The surface this binder covers is one helix and its flanking loops on a DUF1659 domain-containing protein from Lactobacillales. A phenylalanine and leucines make a greasy strip, with acidic residues toward one end and lysines toward the other.

Target sequence: MDEAKKLHAETSERKVKYDVALDDGKTKTYTLSKINVNLSYEDMDFLVRKIAKLQDVGEVTAIYEVQMNMIH

Starting minibinder, 78 residues: SEKELREILQKEAILIVNKMESMTIPEKKTELDDADKAYEEAKESGEEDLRVVAKFKFAVAAGHYALEVNRRFEAANQ

Modelled complex:
Amino acid sequence: MDEAKKLHAETSERKVKYDVALDDGKTKTYTLSKINVNLSYEDMDFLVRKIAKLQDVGEVTAIYEVQMNMIH
Amino acid sequence: SEKELREILQKEAILIVNKMESMTIPEKKTELDDADKAYEEAKESGEEDLRVVAKFKFAVAAGHYALEVNRRFEAANQ
């Protein structure tokens, strides 16, 4: 009987990064830390765009998800 | 005065949180969209006092939304 070890990944940390186009044509990247692992992409996009509006920084041009996944 | 403005803003923040606390996530998103639009209108008005108040209200609504979407997902999993 073969009992293979089953490895899996569980997300242990989730961050969101977003790029904003500045008035001088450059891009600046911001980070939101400690994002809930179950937050939908739709709610993530909504939240990021509202935060960017409050920052008065410009248009969001890209949104990235960054995860730390624990393999065990 | 600064004191009077801070007291007004504190009352507004309490009202916004109390109003939004019982809303569903879609209702909270609508409320935040409304606050966003009000901030845009206040910016276009050229009235600094209106802009400051509208931005504050928008920030309170956005902060509530951010905390609740993170918290509600955890609570719903229990």

Every structure here is predicted, and every binding outcome is inferred from those predictions rather than measured.

The binder faces the target with its second helix (including positions 28 to 43) and its third (including 55 to 77). Each step mutates the baseline, the best binder so far.

Step 1 is K29L+Y39N+E40Y+F58Q. The first three residues make polar contacts with target D43, D56 and K53, respectively, while F58 rests on target K50, K53 and L54. Compared with the baseline, the set is predicted to reduce affinity sharply. No reliable pose emerges, plausibly because salt bridges and aromatic packing go at once.

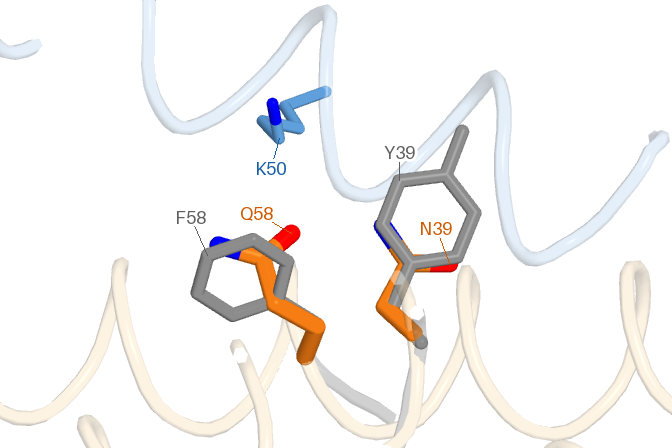
F58Q and Y39N near target K50, with old side chains gray, new ones orange and target residues blue. Only one of the repeated predictions is pictured each time, with dashes for its possible hydrogen bonds; some don't hold up in repeat predictions, and the text doesn't count them.

Step 2 is K28M+K29R+F73L. Only K29 has steady target contacts, with D43 and F46. For this variant, predicted affinity rises, and it becomes the baseline. R29 bridges both target E42 and D43, as arginine's broad charged tip allows, and L73 nestles against target N36, N38 and L39. Either could explain the gain, while M28 makes no lasting contact.

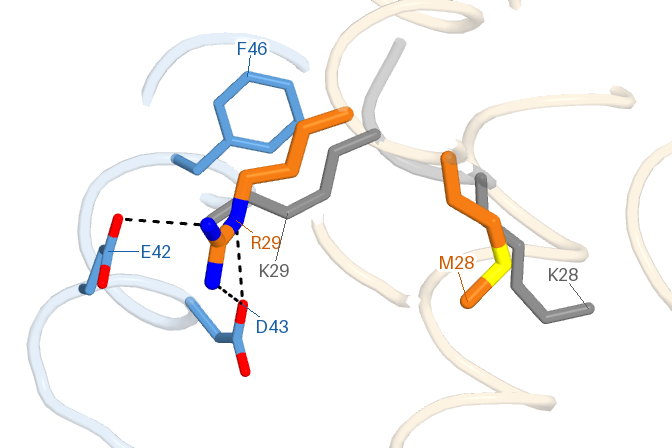
K29R and K28M with target E42, D43 and F46.

Step 3, K43S+K55M+F58W, replaces both lysines paired with target D56 and the ring lying on target K50, K53 and L54. With these in place, modelled binding is far weaker than the baseline's. The pose is uncertain, but lost charge pairing or an oversized ring could be responsible.

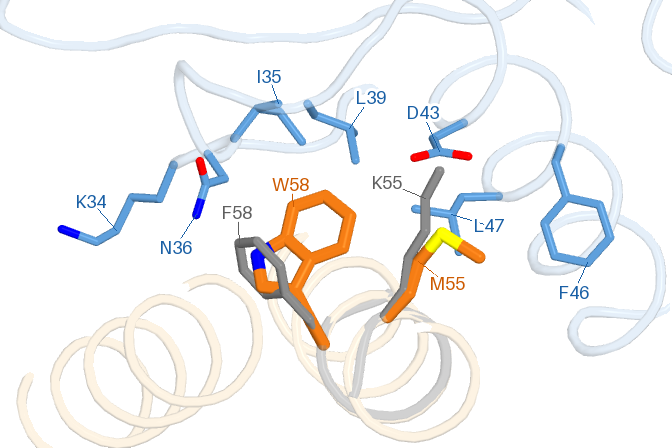
F58W and K55M, overlaid on the old binder, with target residues including F46 and L47.

Step 4 is L73E+N77S. L73 sits on the target's N36, N38 and L39, and N77 only brushes that N38. Predicted binding worsens. Of those partners E73 keeps only N38, and it lies near target D43, where like charges probably repel.

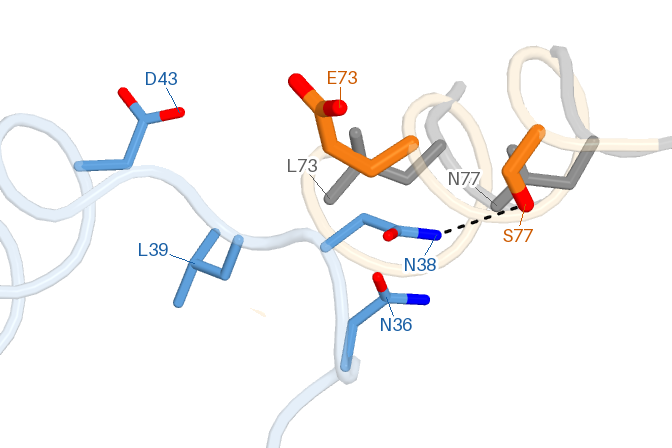
L73E and N77S with target N36, N38, L39 and D43.

Step 5 is A59Y+N70L+N77L. A59 touches target L54, N70 hydrogen-bonds to target N36, and N77 grazes target N38. According to the prediction, the binder becomes much worse at holding the target. It finds no dependable placement, perhaps because tyrosine crowds an alanine-sized space or leucine cannot supply the hydrogen bond.

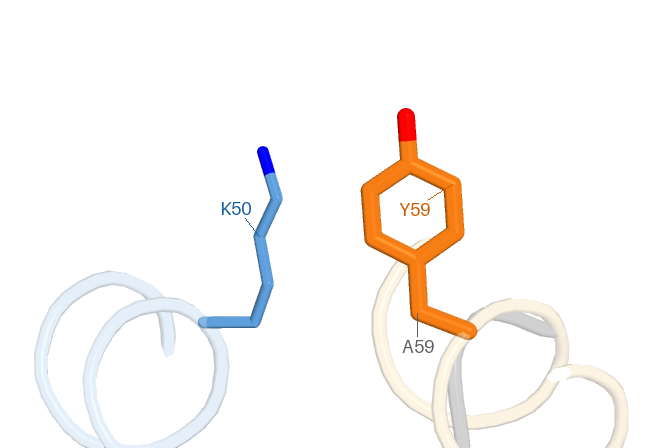
A59Y, overlaid on the old binder, with target K50.

Step 6 is D36E+E40K+A59L+Y65V. Both acids pair with target K53, and D36 also with target K50. A59 meets target L54, while Y65 covers target F46 and L47 and hydrogen-bonds to target D43. The combination is predicted to cut affinity steeply, leaving the pose unresolved. A positive charge facing target K53 is one suspect, and disrupted packing is another.

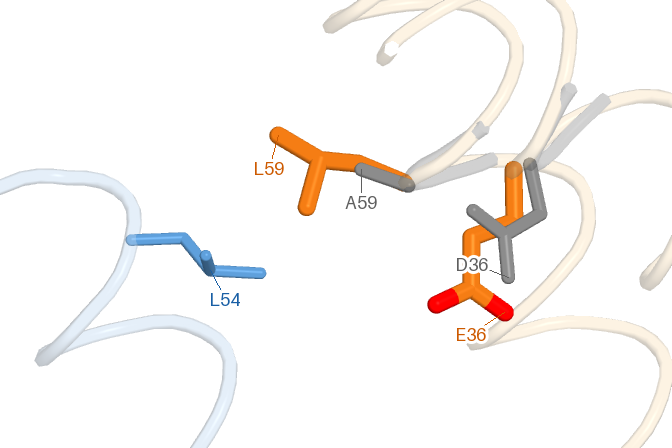
D36E and A59L, overlaid on the old binder, with target L54.

Step 7 is L15A+E40Q. L15, in the first helix, has no regular target contact, and E40 pairs with target K53. Computed affinity stays about level, and the baseline is kept. Q40 hardly reaches that lysine, suggesting the salt bridge is dispensable.

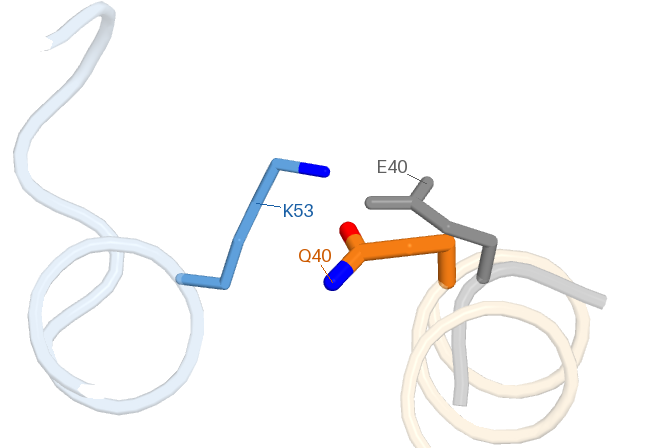
E40Q with target K53.

Step 8 is R29K+D36E+L73Y. R29 bridges target E42 and D43, D36 bridges target K50 and K53, and L73 lies on the loop around target N38. Modelled binding is weaker than the baseline's. K29 loses target E42, E36 keeps a salt bridge only to target K50, and Y73 shifts to hydrogen-bond with target S40 and D43. Those new bonds apparently fail to repay the losses.

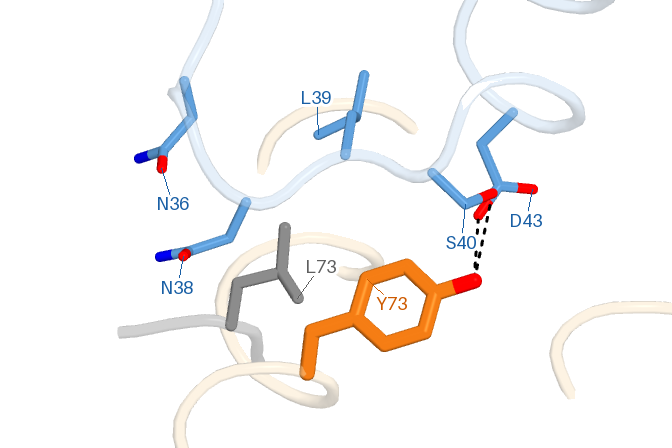
L73Y with target N36, N38, L39, S40 and D43.

Step 9 is D33W+K55L+F58Y+N70S. D33 and K55 pair with target K50 and D56, F58 lies over target K50, K53 and L54, and N70 bonds to target N36. Predicted binding worsens greatly. Removing salt bridges may contribute, but there is no trustworthy pose to show it.

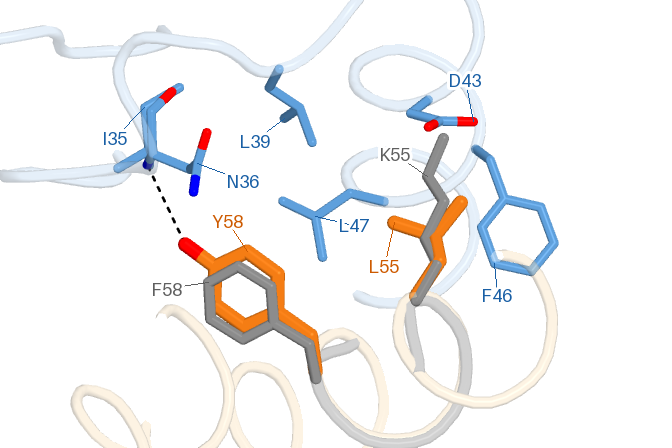
F58Y and K55L, overlaid on the old binder, with target residues including F46 and L47.

Step 10 is R29W+L32Q+A62K. R29 holds the target's acidic pair, L32 leans on target F46 and K50, and A62 just reaches target L47 and L54. The prediction makes this binder far worse at holding the target, with no settled pose. Polar side chains likely suit the greasy strip poorly, and tryptophan cannot replace arginine's charge.

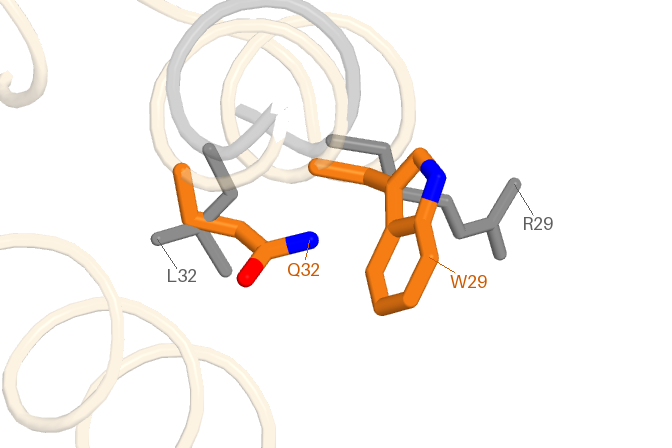
R29W and L32Q, overlaid on the old binder, with no target residue near enough to draw.

Step 11 is A62V+Y65W. A62 skims target L47 and L54, while Y65 covers target F46 and L47 and bonds to target D43. The pair is predicted to enhance affinity and joins the baseline. V62 presses on target K50 and L54, and W65 spreads over target D43, F46 and L47. Fuller hydrophobic packing seems to outweigh the lost hydrogen bond, though neither mutation is tested alone.

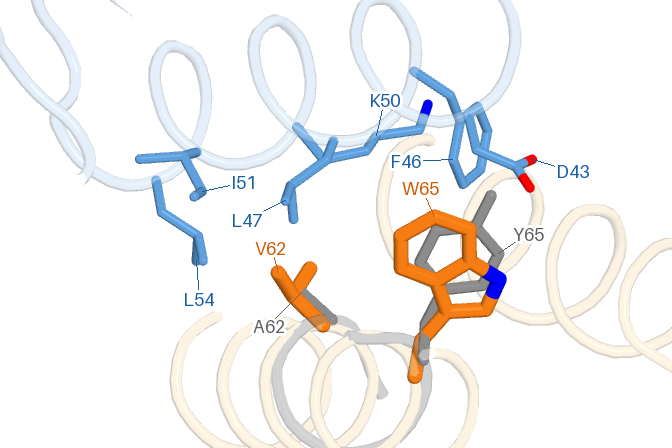
Y65W and A62V with target D43, F46, L47, K50, I51 and L54.

Step 12 is D36A+K55E+F58W. D36 and F58 both meet target K50 and K53, and K55 pairs with target D56. Computed affinity falls a long way, and the pose is unreliable. Repulsion between E55 and target D56 is plausible. Every variant replacing F58 has also fared badly, though always with other mutations present.

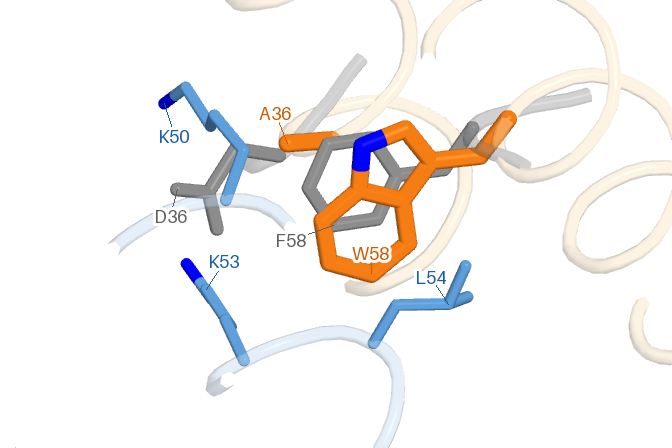
F58W and D36A with target K50, K53 and L54.

Step 13, R29K+D36E+E40Q, changes residues that bridge to target E42, D43, K50 and K53. Modelled binding is about the same as for the baseline, which stays. K29 reaches both acids this time, E36 bridges only target K50, and Q40 has no consistent partner. This hints that L73Y hurt in step 8, although the background differs.

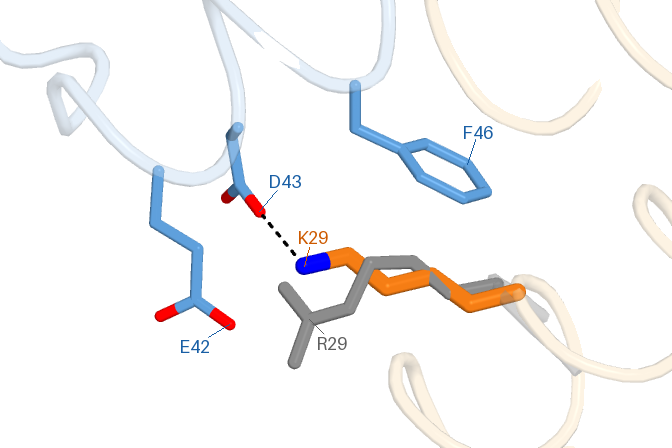
R29K with target E42, D43 and F46.

Step 14 is L32A+D36E+E40Q+K43I. L32 touches target F46 and K50, the acids pair with the target's lysines, and K43 pairs with target D56. Predicted binding improves, and all four are carried forward. A32 retains target F46, E36 lies along both lysines and bridges target K50, and Q40 hydrogen-bonds to target K53, which I43 only grazes. Binder D33 and Y39 gain packing on target F46 and K53, respectively. A closer fit may offset the lost salt bridges, but the contacts do not settle the cause.

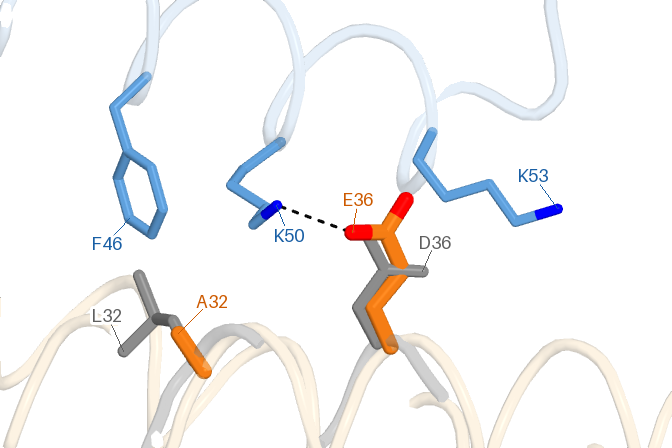
D36E and L32A with target F46, K50 and K53.

Step 15 is R29K+I43K+L73H. R29 bridges the target's acidic pair, I43 brushes target K53, and L73 covers target N36, N38 and L39. According to the prediction, the binder becomes worse at holding the target. K29 keeps the salt bridges and K43 regains target D56, but H73 touches only target N38, and binder Y39 and Q40 lose target K53. Reduced packing is a likely cost.

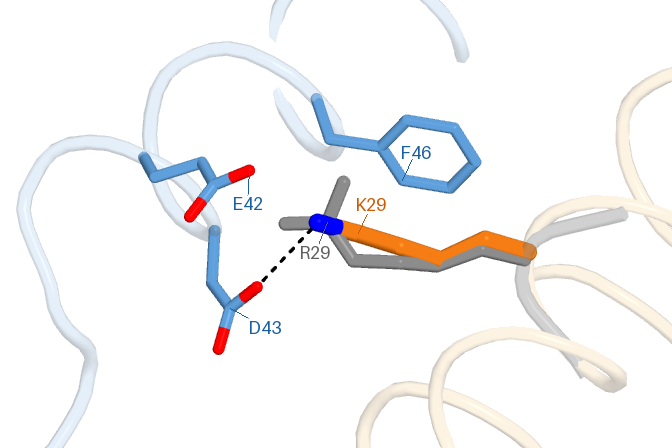
R29K beside target E42, D43 and F46.

Step 16 is A32W+E36Y+V62Q+L73F. A32 meets target F46, E36 and V62 meet target K50, and L73 rests on the loop around target N38. These mutations are predicted to reduce affinity severely. No clear pose remains, possibly because three added rings crowd the interface.

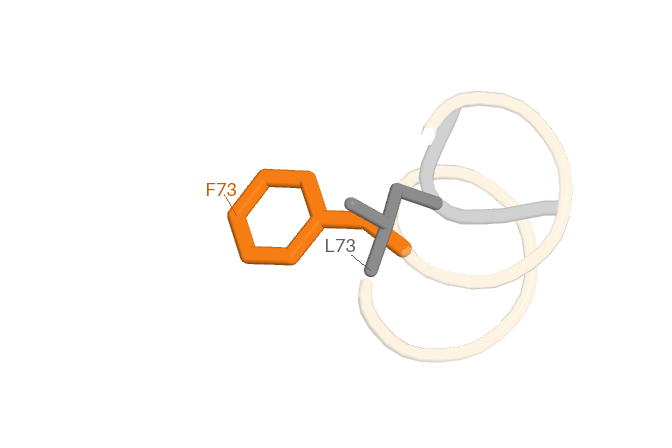
L73F, overlaid on the old binder, with no target residue near enough to draw.

The best design comes from step 14 and is predicted to bind far better than the start, with a confidently modelled interface. It carries K28M+K29R+L32A+D36E+E40Q+K43I+A62V+Y65W+F73L.

Final sequence: SEKELREILQKEAILIVNKMESMTIPEMRTEADDAEKAYQEAIESGEEDLRVVAKFKFAVAVGHWALEVNRRLEAANQ

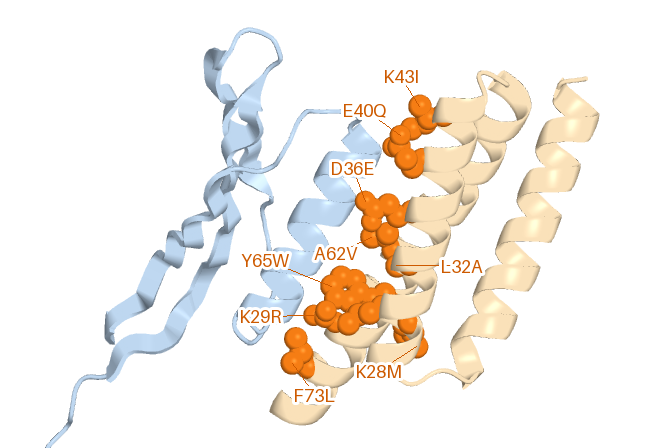
The final complex, with the target pale blue, the binder pale orange and side chains changed from the start as orange spheres.

The predictions favor a fitted hydrophobic center over target F46, L47 and L54 and the stems of its lysines. The binder supplies aromatic F58 and W65, with small nonpolar residues at 32, 59 and 62. Leucine at binder 73 appears to suit the loop around target N38, since variants with glutamate, tyrosine, histidine or phenylalanine there all fare worse, though none isolates that position.

Around the center, they favor a positive residue at binder 29 for target E42 and D43, acids at 33 and 36 for target K50, K55 and Y39 for target D56, and N70 for target N36. Salt bridges from binder 40 and 43 look optional. They disfavor combinations that replace F58, put bulky residues at 32 or 59, bring polar groups into the center, or set like charges face to face.